Scientist: The target is a type II toxin-antitoxin system RelE/ParE family toxin from Rothia.

Target sequence: MLIEYLNEELRLLAEDSSYKPKRFHPNLVRAYRKKLDIIITAPNEQSLRSFKSLRLEKLQGDRDGQYSIRLDSQFRLILRFKRVEPHKVAVLIEIVDYH

Starting binder: SPIEEIIRLIRILYERKNYFILRIIALAIRNDMPPDEIREFYEFARANSGPGDEETREILEKIIRLLEELPDEGEREEIIQVIKELLAQ

Backbone model:
């Protein structure tokens, strides 16, 4: 899938090896890049739902239409999906503290 | 040698037009994925790429076993580069 970043920090974490904000442990950044790599390789949202180790969860309420992916015990990646023909796009929204 | 056999199997997958499986192999090496996670991702790819076949699965299993015998990061990076060059054609 193609990637769209709604947050410049998400792009820097993915694409700039020199960007290392201290609030994110290196293990979190590595988990984020692995999950992103999986999303890029997947052809669509349904494929990601089938990949159980990803733990893709559909959200409700104020985040209806959005999904979360677990990065570690504390943080999750929030995203949504859209189609921009002929492509399917994962829109990365933010990393949140999920206590 | 394990790397020569892996490259041979990768070329077979390329000739069969199994391009999506080649991307999965590169992903697996890049992220140091354990064998069970590679198999799960293959099954998800198979469900979304059309019918799988026994021969493709057997080739993937051979590659998985051979990767466990490759401790050298240089050789693993070489495999990724071979896949990138094939898919760029």
């Amino acid at each position: 899938m193609l990637i769209e970043y709604l947050n410049e920090e998400l792009r820097l974490l993915a694409e700039d090896s020199s960007y290392k904000p201290k609030r994110f442990h290196p293990n979190l950044v590595r988990a984020y890049r692995k999950k992103l790599d999986i999303i890029i390789t997947a052809p669509n949202e349904q494929s990601l739902r089938s990949f159980k180790s990803l733990r893709l969860e559909k959200l409700q309420g104020d985040r209806d239409g959005q999904y979360s992916i677990r990065l570690d015990s504390q943080f999750r990646l929030i995203l949504r999906f859209k189609r921009v023909e002929p492509h399917k796009v994962a829109v990365l929204i933010e990393i949140v503290d999920y206590h | 040698s394990p790397i020569e056999e892996i490259i041979r199997l990768i070329r077979i997958l390329y000739e069969r037009k199994n391009y999506f499986i080649l991307r999965i192999i590169a992903l697996a090496i890049r992220n140091d994925m354990p064998p069970d996670e590679i198999r799960e991702f293959y099954e998800f790819a198979r469900a979304n790429s059309g019918p799988g076949d026994e021969e493709t699965r057997e080739i993937l299993e051979k590659i998985i076993r051979l990767l466990e015998e490759l401790p050298d990061e240089g050789e693993r990076e070489e495999i990724i580069q071979v896949i990138k060059e094939l898919l760029a054609q």

Colleague: All structures and effects here are computational predictions, judged at the binding interface rather than measured.

Scientist: The first design is R23->Q + A26->K + P71->K. Of these binder residues, only R23 reaches the target, grazing T41. What happens?

Colleague: Computed binding goes down, so the starting binder remains the reference. None of the new residues holds a contact. Binder L27 loses target I38 and T41, which may outweigh small gains elsewhere.

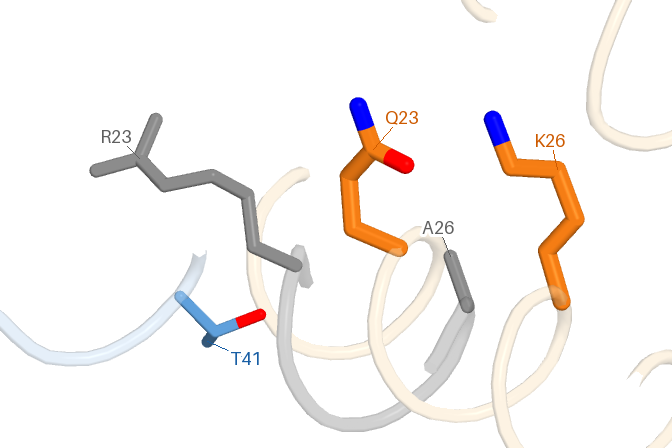
R23->Q and A26->K near target T41, with old side chains gray, new ones orange and target residues blue. Each close-up shows one of several predicted models, with close polar atoms joined by dashes; the text follows the consensus of the predictions, so the two can differ.

Scientist: Next is R30->D + E40->Y + F44->L. R30 forms a salt bridge with target D37, E40 touches target F51 and hydrogen-bonds to the K52 backbone, and F44 rests on target S47 and S50.

Colleague: The calculation strongly disfavors it and finds no reliable pose. Aspartate would face target D37 with like charge, a plausible cause, though the other edits may contribute.

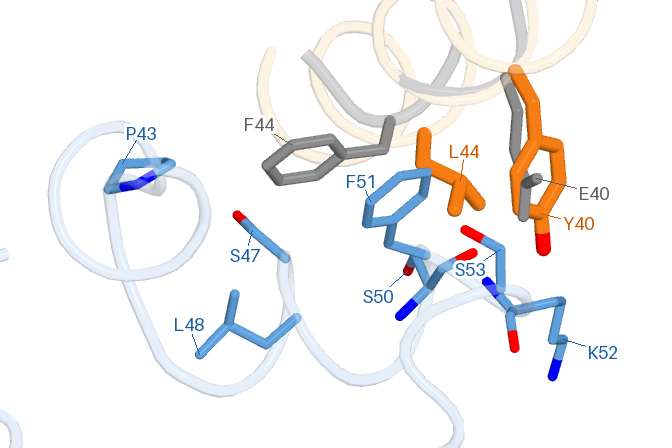
E40->Y and F44->L overlaid on the reference pose, near target S47, F51 and K52.

Scientist: What about L27->V + F41->L + E54->P + E75->A? L27 lies against target D37, I38 and T41, and F41 against target I38, T41 and F51. The others make no lasting contact.

Colleague: Computed binding is essentially unchanged, and the reference stays. V27 keeps only target D37, and L41 only target F51. Binder E40 gains a hydrogen bond to target S53 and binder F44 reaches target F51, perhaps compensating.

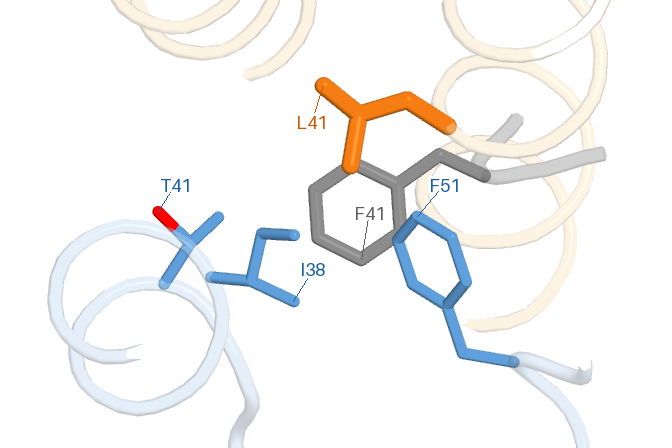
F41->L beside target I38, T41 and F51.

Scientist: Now N31->H + E37->F + E40->N. N31 touches target K34 and hydrogen-bonds to D37. Binder E37 pairs with target K34 and touches F51, while E40 holds the target's K52 backbone.

Colleague: This is predicted to weaken binding, and the pose is uncertain. Phenylalanine cannot form the salt bridge, and asparagine may be too short to reach that backbone.

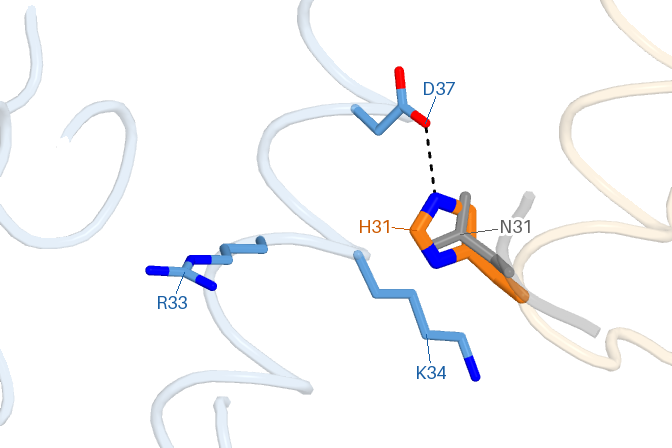
N31->H beside target R33, K34 and D37.

Scientist: And L27->V + F44->M + E69->R? L27 covers target D37, I38 and T41, F44 meets target S47 and S50, and E69 has no steady partner.

Colleague: The modelled interface improves greatly, making this the reference. M44 nestles against target A42, S47 and F51, V27 only skims target D37 and T41, and R69 stays unengaged. Binder M33 also gains target K34 and I38. Flexible methionine probably fits this largely nonpolar patch well, especially as V27 appeared earlier without a net gain, but no design isolates it.

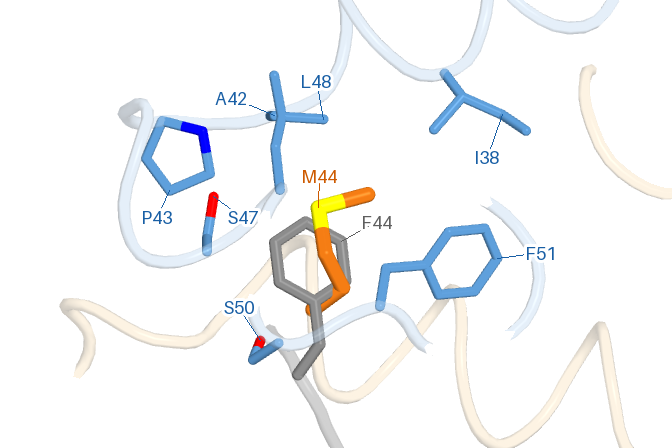
F44->M among target A42, S47, S50 and F51.

Scientist: From there, consider E37->F + E40->T + N48->E. E37 now bonds to target K34 and S53, E40 to the target's K52 backbone, and N48 brushes target N44.

Colleague: Computed binding drops sharply, with no dependable pose. Both glutamates are gone, and their loss around the target's lysines is a likelier explanation than the peripheral edit.

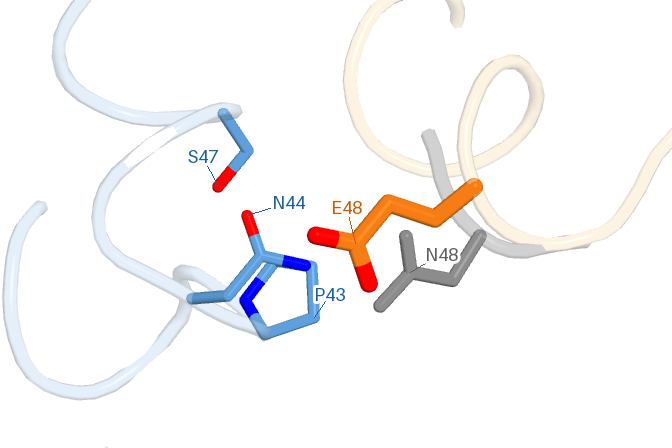
N48->E overlaid on the reference pose, near target P43, N44 and S47.

Scientist: How does R30->N + N31->D + A45->L + A47->W fare? R30 and N31 both bond to target D37. A45 lightly touches target T41 and P43, and A47 target S47.

Colleague: It is expected to reduce affinity greatly, and no clear pose emerges. Removing a positive charge and adding a negative one beside target D37 probably hurts. The larger replacements for the alanines might also crowd the interface.

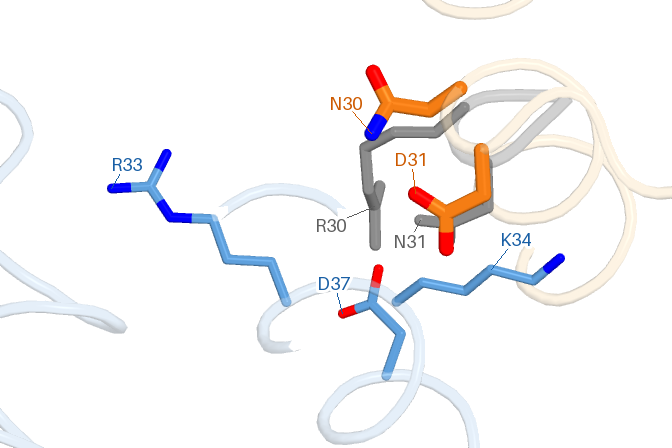
N31->D and R30->N overlaid on the reference pose, near target R33, K34 and D37.

Scientist: Take V27->Y + R30->N + F41->I. V27 skims target D37 and T41, R30 pairs with that aspartate, and F41 covers target I38, T41 and F51.

Colleague: The modelled interface deteriorates badly, leaving the placement unresolved. Neutral asparagine cannot preserve the charge pair, and branched isoleucine may cover the hydrophobic patch less well than a ring.

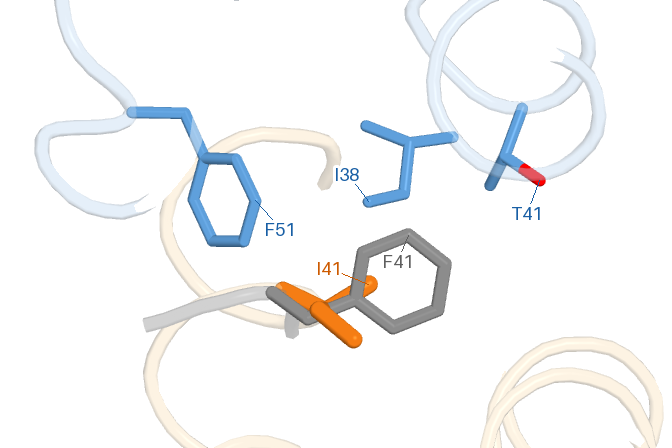
F41->I overlaid on the reference pose, against target I38, T41 and F51.

Scientist: What of N31->Q + E37->S + E40->Q? These positions bond to target D37, to K34 and S53, and to the K52 backbone, respectively.

Colleague: They are heavily disfavored by the calculation, with no trustworthy pose. All stay polar, but two negative charges disappear, suggesting that polarity alone is insufficient near target K34 and K52.

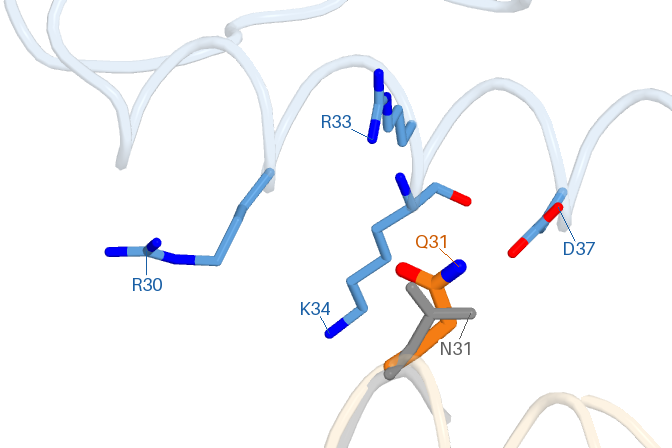
N31->Q overlaid on the reference pose, near the target's R30, R33, K34 and D37.

Scientist: Next comes I24->V + R30->H + M44->L. I24 grazes target T41, R30 bridges to target D37, and M44 sits on target A42, S47 and F51.

Colleague: Binding is predicted to weaken. L44 retains those partners and adds target I38, but V24 loses contact and H30 hardly reaches target D37. Shorter and mostly uncharged, histidine is the likely weak point.

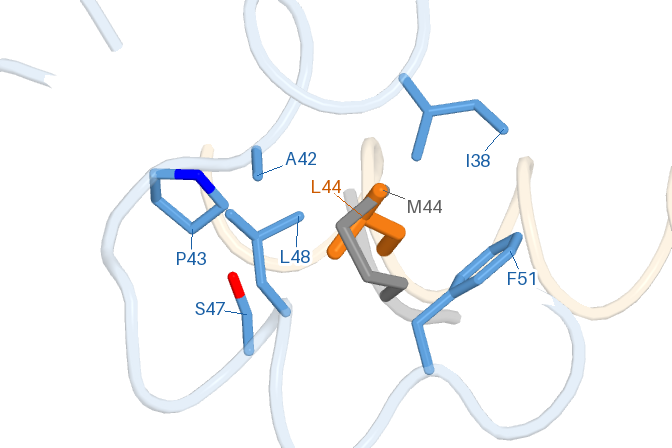
M44->L among target I38, A42, S47 and F51.

Scientist: Then R30->A + N31->R + A45->V? R30 and N31 share target D37, N31 also touches target K34, and A45 just meets target T41 and P43.

Colleague: Computed binding falls steeply. A30 makes no contact, and V45 only brushes target T41. R31 takes over the salt bridge to target D37, but also lies against target R33 and K34. Those like charges may make it a poor site for arginine.

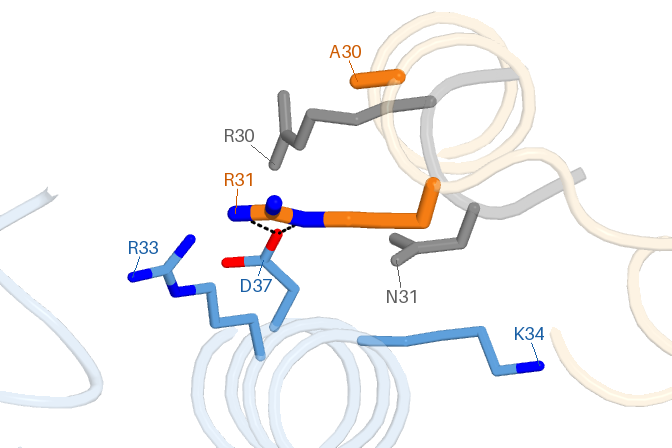
N31->R and R30->A beside target R33, K34 and D37.

Scientist: Consider E40->S + M44->I + A45->M. E40 contacts target F51 and K52, M44 target A42, S47 and F51, and A45 grazes target T41 and P43.

Colleague: A large loss of affinity is expected, and the pose is unreliable. Serine probably falls short of the target backbone, while isoleucine lacks methionine's reach and flexibility.

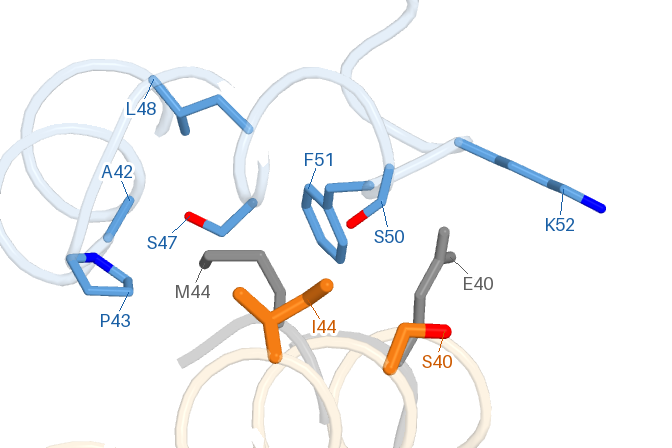
M44->I and E40->S overlaid on the reference pose, near target A42, F51 and K52.

Scientist: What about R30->K + T56->S + E73->P + I79->V? Only R30 engages the target, through its salt bridge with D37.

Colleague: This is predicted to strengthen binding and becomes the reference. K30 keeps the salt bridge, and the other three remain out of contact. Lysine evidently can supply the charge, but the contacts don't explain the gain or identify the edit responsible.

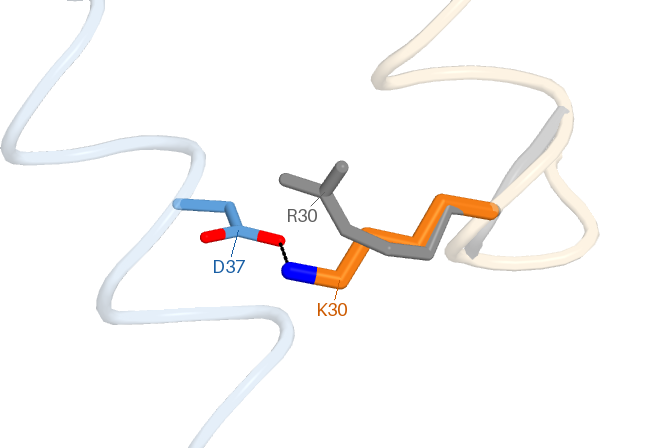
R30->K opposite target D37.

Scientist: Now E37->Y + M44->R + A45->L. E37 bonds to target K34 and S53, M44 lies on target A42, S47 and F51, and A45 is close to target T41 and P43.

Colleague: The calculation disfavors this by a wide margin and cannot settle on a pose. Tyrosine gives up the salt bridge, and arginine would push a charge into a mostly nonpolar patch. Either could be costly.

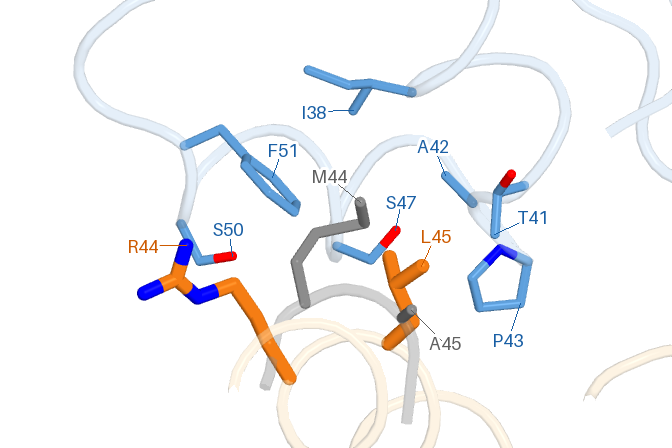
M44->R and A45->L near target T41, A42, P43 and F51.

Scientist: And K30->E + E40->W + F41->Y + A45->T? K30 pairs with target D37, and E40 bonds to the target's K52 and S53 backbone. F41 covers target I38, T41 and F51, while A45 grazes target T41 and P43.

Colleague: Computed binding goes far down, without a credible pose. E30 probably repels target D37, and tryptophan cannot reproduce glutamate's hydrogen bonding. The effects of Y41 and T45 can't be separated out.

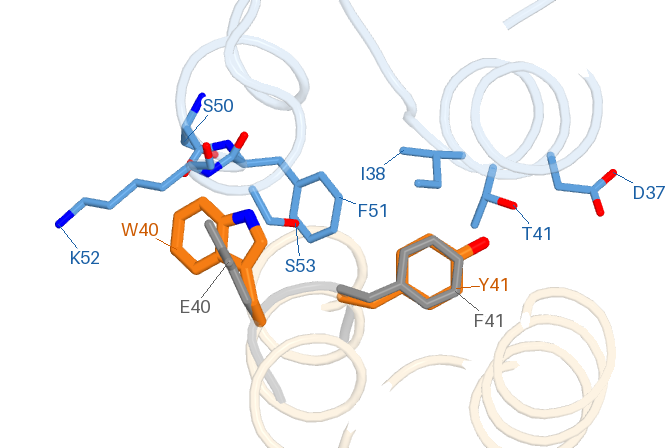
E40->W and F41->Y overlaid on the reference pose, near target I38, F51, K52 and S53.

Scientist: How about M33->F + M44->F + A45->V + A47->G? M33 leans on target K34 and I38, and M44 on target A42, S47 and F51. Both alanines lightly touch target P43.

Colleague: The modelled interface deteriorates markedly. Both phenylalanines keep the same partners, though V45 and G47 lose contact and binder E40 no longer rests against target K52. Rigid rings may fit less snugly than methionines, but the contacts explain little of so large a drop.

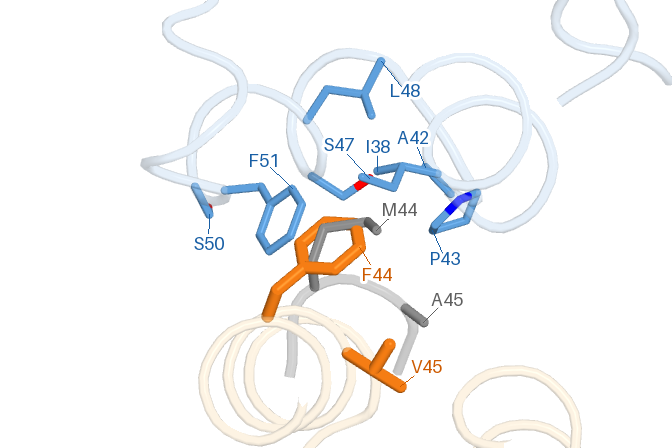
M44->F and A45->V near target A42, P43, S47 and F51.

Scientist: Take V27->A + E37->H + F41->E + M44->R. V27 skims target D37 and T41, E37 bonds to target K34 and S53, and F41 and M44 share target F51.

Colleague: Predicted binding is much weaker, with no convincing pose. Two charges replace hydrophobic side chains at the center, and the glutamate facing target K34 is lost, all plausible penalties.

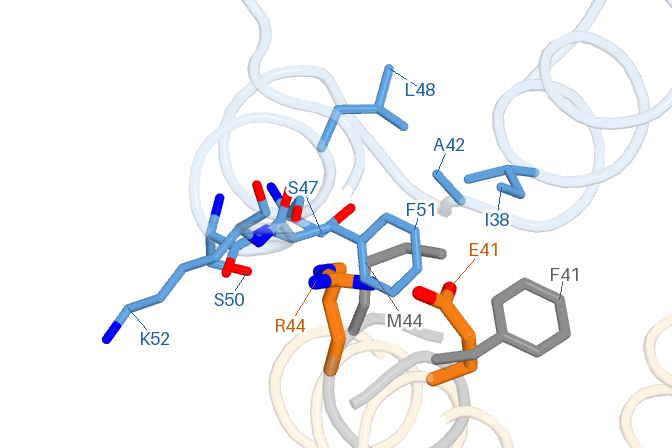
M44->R and F41->E overlaid on the reference pose, near target I38, A42 and F51.

Scientist: Which design is best overall?

Colleague: The one carrying L27->V + F44->M + E69->R and then R30->K + T56->S + E73->P + I79->V. Its computed binding is far better than the starting binder's, and its interface is confidently predicted.

Final binder: SPIEEIIRLIRILYERKNYFILRIIAVAIKNDMPPDEIREFYEMARANSGPGDEESREILEKIIRLLERLPDPGEREEVIQVIKELLAQ

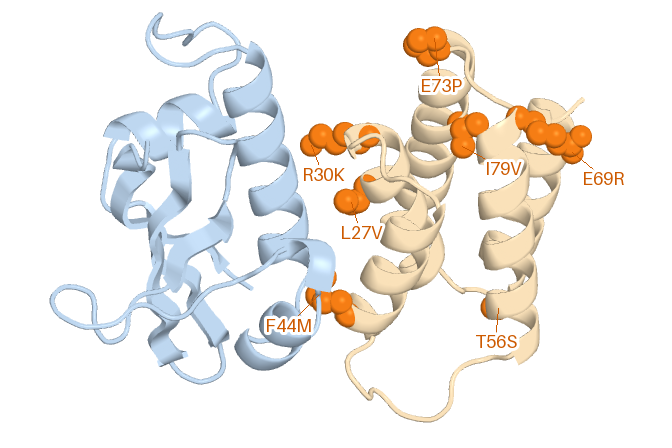
The final complex, with the target pale blue, the binder pale orange and changed side chains as orange spheres.

Scientist: So what does this target want from a binder?

Colleague: The predictions favor a hydrophobic center flanked by matched charges. Binder F41 covers target I38, T41 and F51, with flexible M44 against target A42, S47 and F51, and M33 against target K34 and I38. Target D37 is best served by lysine or arginine at binder position 30, alongside neutral N31. Binder E37 supplies the negative charge for target K34, and E40 reaches the target's K52 and S53 backbone.

The calculation disfavors designs that remove the positive charge at 30, replace either glutamate, put charges at 41 or 44, or enlarge A45. Since the edits always come in groups, these preferences for individual positions remain inferences.